# Shaping a minibinder against CheW, swap by swap

The target is the chemotaxis protein CheW from a Clostridiaceae bacterium. CheW proteins couple chemoreceptors to the kinase CheA.

Target sequence: MRKYAVFTINKDEFGIEIERINIIERMLEIYKIPNTPEYVEGLTNLRGNVHTVFNLRKRFHLPCPEFTDETKVIIANAHDSVVGLIVDGVREIVKVEDDQFEPMPKELSNIRDRFLSGTVKIGERLILILDIDKVISEPDIPPEKPAKGSKGAKRSKPSGAKKQ

Starting minibinder, 88 residues: GEFERAMRKYASEFSKKELKELLKVLKKAVNAKDYGKFMEAVFGNGKFLRFLQKMFAAYLKEKEEKGEKVDMEEFFEKFAEELLKVVQ

Modelled complex:
């Protein structure tokens, strides 16, 4: 049996093992590092301890609206470091049995899933278990390019692959 | 000051080879004023990430003592300068 703190990003519930969590804070002052990937929010000072803070909405390539009173920073242990994770809100602690856990498949369908170790079903709830080490270590995933053909009246030629 | 003491303390946890590797990517970032690749290298190695964080903590303490504002480019320049002294 394992315990997870449940937090929210957009419309989804995520979990992180409670043993990894040091503290949960309100939004902190952030010192922005120039020309870093957008998901690197910056450095924060918490009572003399500096932590790198990651923005999970930006890491997942989700729109990132203004922070609210519900916004929290989860200060958590990764394998070799302590980092902050900006989340939309924190809910409760859930207890999870081994048979409720499903590991992630090898073939992943979206960017968010690259940062998960598995999923848990509790009744009708699906909780996405975050792999904090991947949040830190995975390469920057460039944003998807906008659709072509948006420049005035230009149209792509109807030359498709089957033209030959 | 605080920054130099922190450098001596925390750099001692690394080999000179490790420090030279970090300095190489840090100098490129400072010269280009583009810290993306430096941060990728640091995120790939938690020891380097902790080093960066400890050095920034020292920088903040020094700025507080002098009543000076935080300047991120200045921080990275100082980090590179002091790191160079250690690897020489």
């Amino acid at each position: 049996m394992r315990k997870y703190a449940v937090f929210t990003i957009n419309k989804d519930e995520f979990g992180i093992e409670i043993e990894r969590i040091n503290i949960i804070e309100r939004m902190l002052e952030i010192y922005k590092i120039p020309n870093t990937p957008e998901y690197v929010e910056g450095l924060t000072n918490l009572r003399g301890n500096v932590h790198t803070v990651f923005n999970l909405r930006k890491r997942f390539h989700l729109p990132c609206p203004e922070f609210t009173d519900e916004t929290k920073v989860i200060i958590a242990n990764a394998h070799d470091s302590v980092v902050g994770l900006i989340v939309d809100g924190v809910r409760e602690i859930v207890k999870v049995e081994d048979d409720q856990f499903e590991p992630m498949p090898k073939e992943l369908s979206n960017i968010r899933d690259r940062f998960l170790s598995g999923t848990v079903k509790i009744g009708e709830r699906l909780i996405l278990i975050l792999d904090i080490d991947k949040v830190i270590s995975e390469p920057d995933i460039p944003p998807e390019k906008p659709a072509k053909g948006s420049k005035g009246a230009k149209r792509s030629k109807p030359s498709g692959a089957k033209k030959q | 000051g605080e920054f130099e003491r922190a450098m001596r303390k925390y750099a001692s946890e690394f080999s000179k080879k490790e420090l030279k590797e970090l300095l190489k990517v840090l100098k490129k970032a400072v010269n280009a004023k583009d810290y993306g690749k430096f941060m990728e290298a640091v995120f790939g190695n938690g020891k380097f990430l902790r080093f960066l964080q400890k050095m920034f903590a020292a920088y903040l303490k020094e700025k507080e003592e002098k009543g000076e504002k935080v300047d991120m480019e200045e921080f990275f320049e100082k980090f590179a300068e002091e790191l160079l002294k250690v690897v020489q």

The site on CheW includes a loop running from Tyr31 to Thr36, strand residues such as Leu43, Val50 and Thr52, a loop carrying Asp80 and Ser81, and the helical Ile136. The binder faces it with helices 3, 4 and 5 and nearby loops.

All structures and binding outcomes here are computed, not measured. Each candidate is made from the best design so far, called the template, and compared with it.

## 1. Y35F

Binder Tyr35, in helix 3, rests against the target's Ile33 and Pro34. The swap removes its hydroxyl and keeps the ring. Set side by side, candidate and template are predicted to bind about the same.

Phe35 retains both contacts and adds a backbone hydrogen bond with Pro34, while binder Met72 reaches target Tyr31. The ring seems to matter more than the hydroxyl. The template keeps Tyr35.

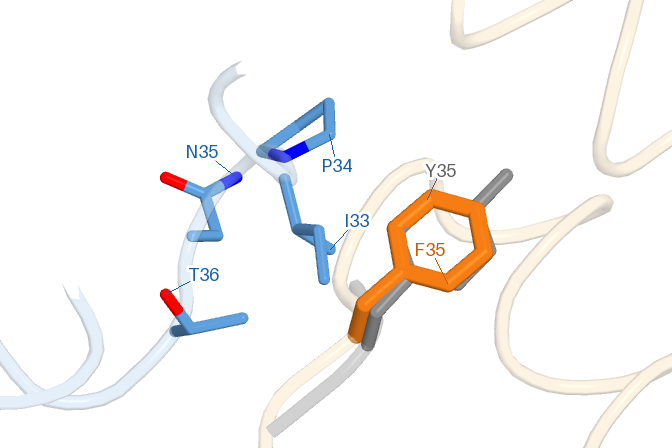
Y35F, with the old side chain in gray, the new one in orange, and target Ile33, Pro34, Asn35 and Thr36 in blue. In every panel, a dashed line is a polar contact in that particular model; the description keeps to bonds found in a majority of the models.

## 2. L49Q and F56W

In binder helix 4, Leu49 touches target Ser81, and Phe56 sits among target Tyr31, Leu43 and Val50. Together, the substitutions greatly reduce predicted affinity.

The candidate cannot be placed reliably on CheW, so its contacts are unknown. Tryptophan may crowd the hydrophobic patch, or glutamine may be too polar for its position, but their effects cannot be separated. Neither is kept.

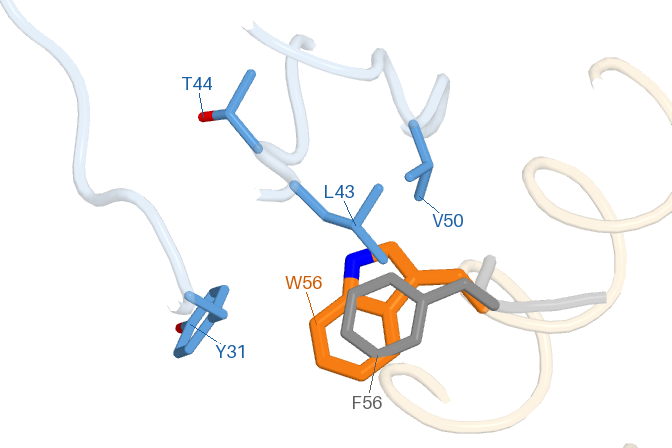
F56W beside target Tyr31, Leu43, Thr44 and Val50.

## 3. L60W

Further along helix 4, binder Leu60 lies against target Tyr31 and Asn45. Swapping in tryptophan is expected to leave the binder holding CheW far less tightly.

Trp60 keeps both neighbors and even hydrogen-bonds to Tyr31, but binder Arg50 loses its bond to the backbone of target Asp80. The bulky ring may shift the helix, so that a local gain carries a distant cost. Leu60 stays.

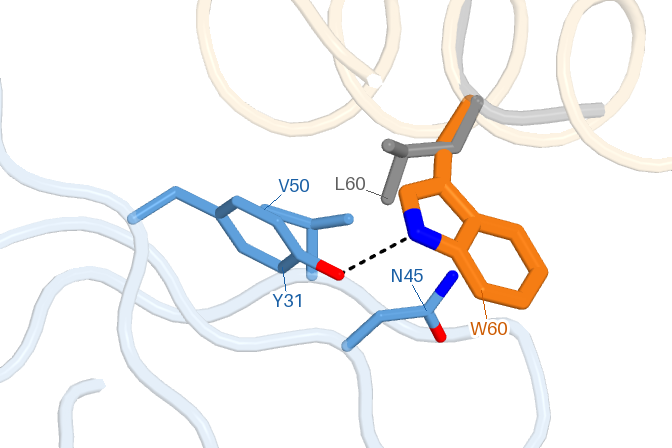
L60W with target Tyr31, Asn45 and Val50.

## 4. A57M

Binder Ala57, also in helix 4, meets target Val50 with just a methyl group. Against the template, the methionine candidate is predicted to be worse.

Met57 spreads over target Asn45, Gly48 and Val50. Meanwhile, binder Gln53 loses its contact with target His51 and its hydrogen bonds to the Val50 and Thr52 backbone. A small residue probably lets the helix sit close enough for those bonds, and Ala57 is retained.

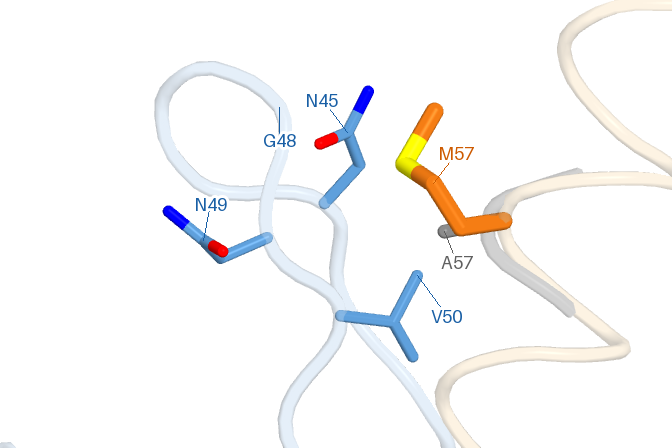
A57M near target Asn45, Gly48, Asn49 and Val50.

## 5. L49Y and V70W

Aromatic rings replace binder Leu49, which touches target Ser81, and the binder loop residue Val70, which touches target Tyr31. Compared with the template, this candidate is predicted to bind much more weakly.

Tyr49 hydrogen-bonds to target Thr52 and Val82 and reaches Val83, while Trp70 stays on Tyr31. Other contacts rearrange: binder Gln53 trades target His51 and the Thr52 backbone for the Val82 backbone, and binder Phe43 leaves target Ile136. Either ring could be disturbing the fit, and both are dropped.

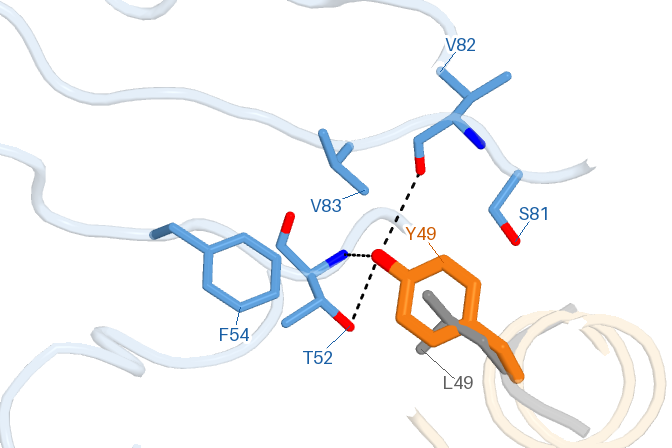
L49Y among target Thr52, Phe54, Ser81, Val82 and Val83.

## 6. G46N

Binder Gly46, in helix 4, only grazes target Asp80. The asparagine substitution reduces modelled affinity.

Asn46 forms hydrogen bonds with target Asp80 and Ser81. However, binder Arg50 and Gln53 lose their bonds to the backbones of target Asp80 and Val50, respectively, and binder Phe43 parts from target Ile136. The new bonds apparently fail to repay what they displace, so Gly46 remains.

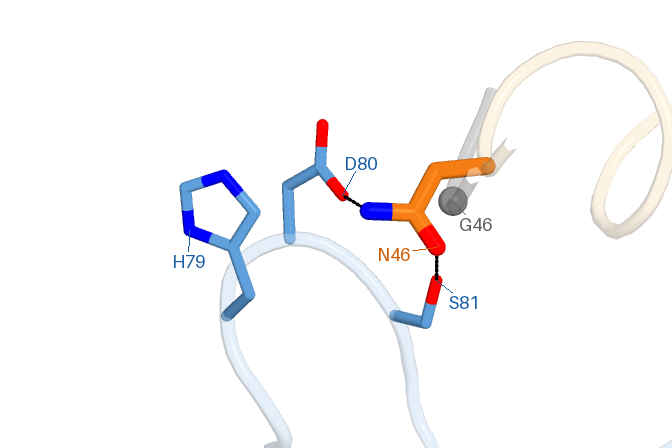
G46N next to target His79, Asp80 and Ser81.

## 7. M72V

Binder Met72, in helix 5, leans on target Pro34. The shorter, branched valine is expected to leave the binder gripping CheW more tightly.

Val72 settles against target Tyr31 and Ile33, and binder Glu73 takes over Pro34, although binder Met39 loses target Thr36. A compact hydrophobic group may fit this loop better, with less flexibility to give up on binding. This candidate becomes the template.

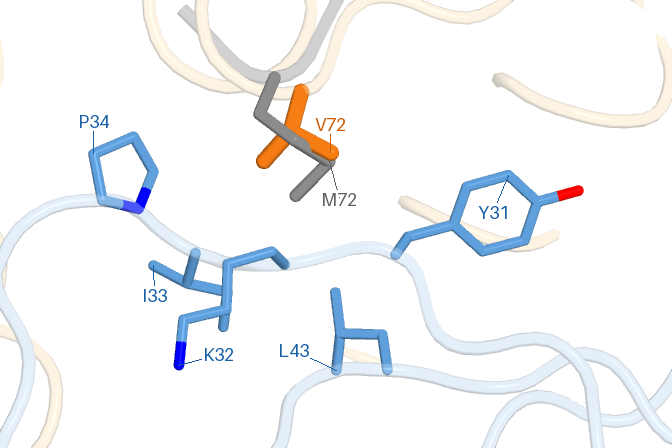
M72V with target Tyr31, Lys32, Ile33, Pro34 and Leu43.

## 8. V70L

Binder Val70 contacts target Tyr31 from a loop, and leucine adds just one carbon. The prediction puts this candidate far below the template.

Leu70 still touches Tyr31, so the contacts do not explain the drop. One possibility is that the loop needs valine's particular shape. Val70 stays.

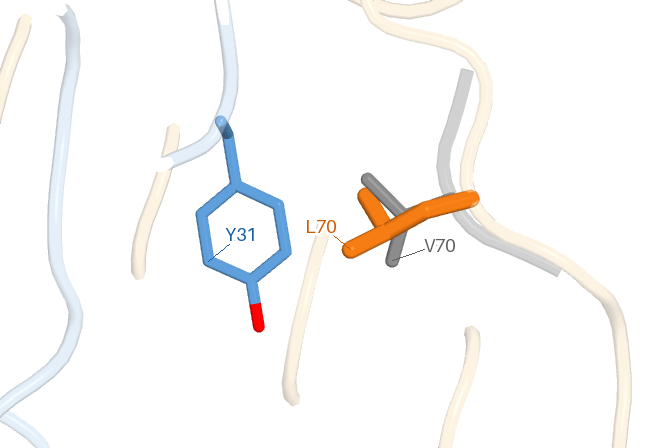
V70L beside target Tyr31.

## 9. D34T and Q53S

Binder Asp34, in a loop, touches target Asn35. Binder Gln53 lies against target Val50 and His51 and hydrogen-bonds to Thr52 through both its backbone and its side chain. With both swaps, predicted binding is weaker than the template's.

Thr34 bonds to the Asn35 backbone. Ser53 bonds to the Val50 backbone but no longer reaches His51 or Thr52. That lost reach is a plausible cause, though D34T may contribute. Neither swap is carried forward.

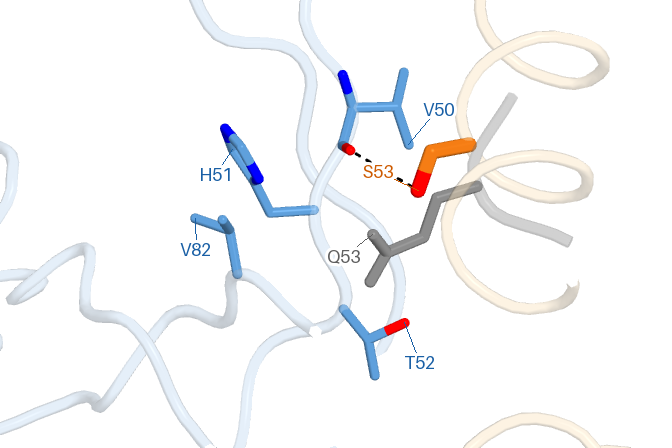
Q53S facing target Val50, His51, Thr52 and Val82.

## 10. Q53F

Now binder Gln53 changes alone, exchanging the amide that bonds to target Thr52 for a nonpolar ring. The substitution sharply lowers computed affinity.

Phe53 still covers target Val50 and His51 but cannot make the bonds to Thr52. Binder Gly36 also loses its backbone bond with target Asn35, and binder Phe43 leaves target Val40 and Ile136. This part of the strand appears to need a polar partner, and Gln53 is kept.

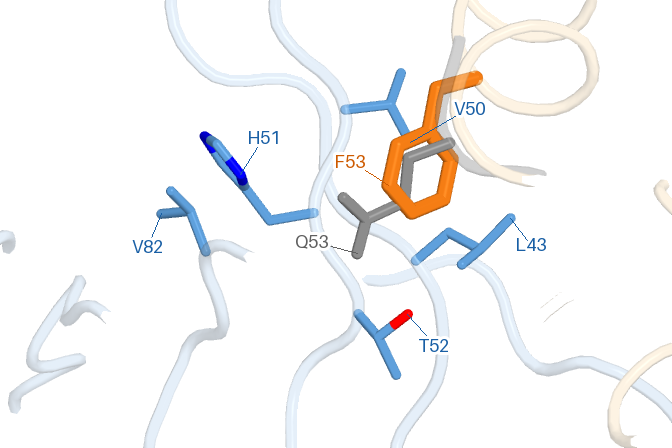
Q53F with target Leu43, Val50, His51, Thr52 and Val82.

## 11. D34N

This swap removes the charge of binder Asp34, beside target Asn35, while preserving its shape. It is expected to leave the binder attached about as tightly as before.

Asn34 makes the same contact, which suggests that the charge matters little here. The template is unchanged.

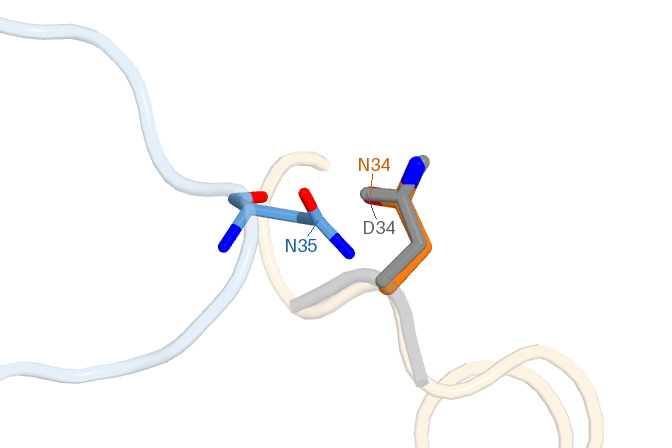
D34N next to target Asn35.

## 12. F76M

Binder Phe76, in helix 5, presses its ring against target Ile33. With methionine there, the computed result is worse than the template's.

Met76 only brushes Ile33. Although it is hydrophobic, its flexible chain probably cannot replace the broad face of the ring. Phe76 stays.

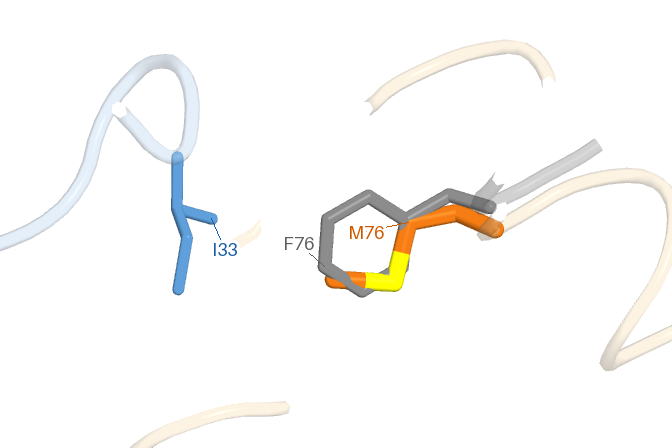
F76M near target Ile33.

## 13. V72W

Binder Val72, nestled against target Tyr31 and Ile33, gives way to the largest side chain. Relative to the template, the candidate is predicted to bind more weakly.

Trp72 spans target Tyr31 through Pro34, reaches Leu43 and bonds to the Lys32 backbone. Yet binder Lys33, Tyr35 and Phe43 lose contacts with target Asn35, Ile33 and Ile136, respectively. The ring may wedge neighboring parts of the interface apart, and it is not kept.

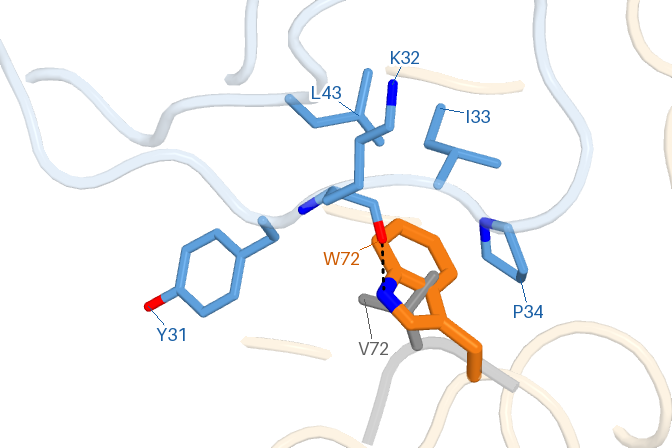
V72W among target Tyr31, Lys32, Ile33, Pro34 and Leu43.

## 14. V72Y

Tyrosine, a smaller aromatic with a polar tip, now replaces binder Val72 beside target Tyr31 and Ile33. This substitution reduces predicted affinity by a wide margin.

Tyr72 touches target Tyr31, Lys32 and Pro34 and bonds to the Lys32 backbone, but misses Ile33. Binder Tyr35 also loses Ile33, and binder Lys33 and Asp34 let go of target Asn35. Both aromatics seem to unsettle the grip on this loop, and uncovering Ile33 may explain tyrosine's larger penalty. Val72 remains.

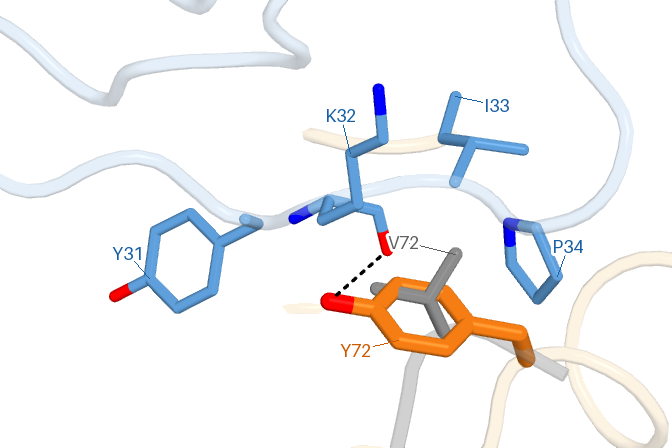
V72Y beside target Tyr31, Lys32, Ile33 and Pro34.

## 15. L60G

This swap deletes the side chain with which binder Leu60 meets target Tyr31 and Asn45. It is expected to leave the binder much more loosely bound.

Gly60 makes no lasting contact with CheW, and glycine also tends to destabilize helices. Taken with L60W, this suggests that the position suits a medium-sized hydrophobic residue. The template keeps Leu60.

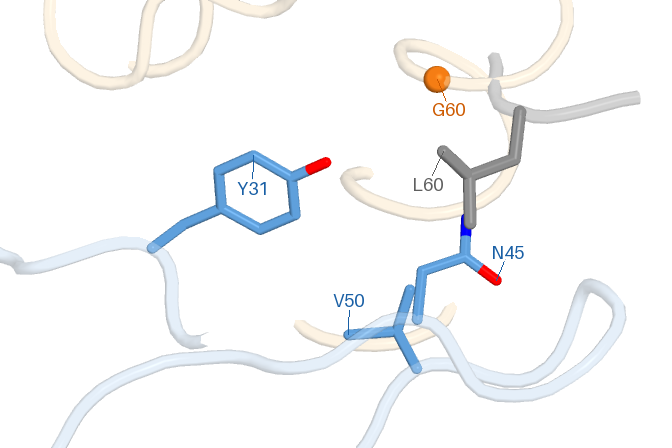
L60G with target Tyr31, Asn45 and Val50.

## 16. F43A and Q53E

Binder Phe43, in helix 3, contacts target Val40, Thr52, Phe54 and Ile136, and is trimmed to alanine. Binder Gln53, the partner of target Val50, His51 and Thr52, becomes glutamate. The prediction places this pair above the template.

Ala43 merely skims target Ile136 and Ser137, while Glu53 preserves glutamine's contacts. Binder Met39 regains target Thr36, and binder Leu49 leaves target Ser81. The carboxylate may accept stronger hydrogen bonds from Thr52, or removing the ring may relieve crowding. Neither swap is tested alone, so neither can claim the credit. Both enter the template.

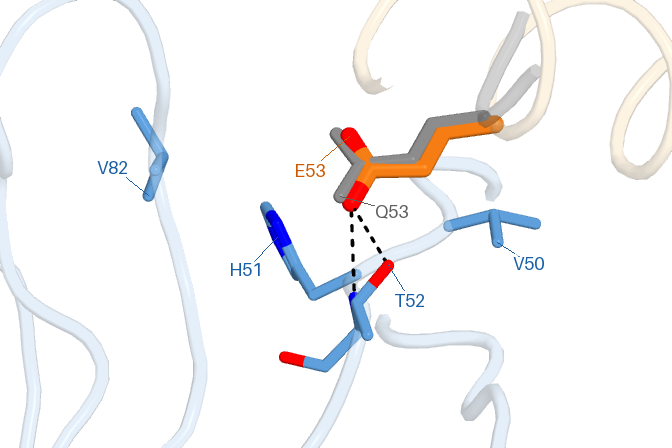
Q53E facing target Val50, His51, Thr52 and Val82.

## 17. E53D and F56V

Both swaps shorten side chains in binder helix 4: Glu53, which bonds to target Thr52, and Phe56, which contacts target Tyr31, Leu43 and Val50. Next to the template, the candidate is predicted to bind far more weakly.

Asp53 keeps glutamate's contacts, whereas Val56 no longer reaches Tyr31. Binder Tyr35 loses a backbone bond with target Pro34, though binder Lys47 and Leu49 pick up target Asp80 and Ser81. The missing ring is a likely cause, but aspartate's shorter reach could also matter. Neither swap is kept.

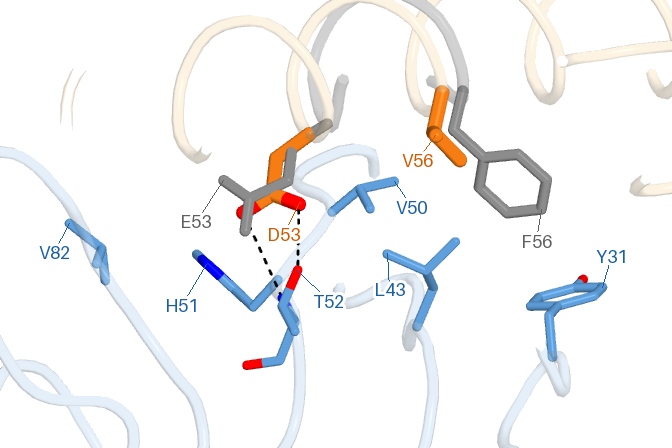
E53D and F56V with target Tyr31, Leu43, Val50, His51, Thr52 and Val82.

## The final design and what CheW wants

The best design carries F43A, Q53E and M72V. It is predicted to bind far better than the starting design, and its interface is modelled with confidence.

Final sequence: GEFERAMRKYASEFSKKELKELLKVLKKAVNAKDYGKFMEAVAGNGKFLRFLEKMFAAYLKEKEEKGEKVDVEEFFEKFAEELLKVVQ

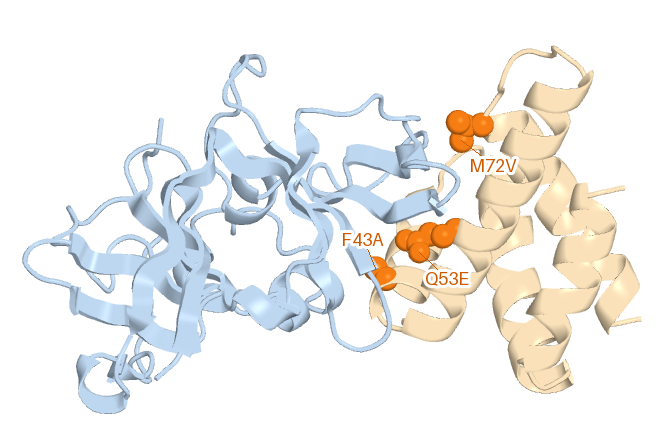
The whole final complex, with the target in pale blue, the binder in pale orange, and side chains that differ from the start as orange spheres.

The predictions favor closely fitted hydrophobic side chains around target Tyr31, Ile33, Leu43 and Val50. On the binder, that means phenylalanine at 56 and 76, leucine at 60, a small alanine at 57, and compact valines at 70 and 72. Either tyrosine or phenylalanine serves at 35.

They also favor a long hydrogen-bond acceptor at binder position 53, facing target Thr52, with the best result coming from glutamate paired with alanine at 43. Binder residues 33 to 36 hold target Pro34 and Asn35 largely through backbone hydrogen bonds, and position 34 accepts aspartate or asparagine. Binder Arg50 bonds to the backbone of target Asp80, a link that survives with glycine at 46 but not asparagine.

The predictions argue against extra bulk at 57, 60, 70 or 72, a nonpolar ring at 53, and stripping away the packing at 60 or 76. Above all, they discourage swaps that gain local contacts at the cost of established hydrogen bonds elsewhere in the interface.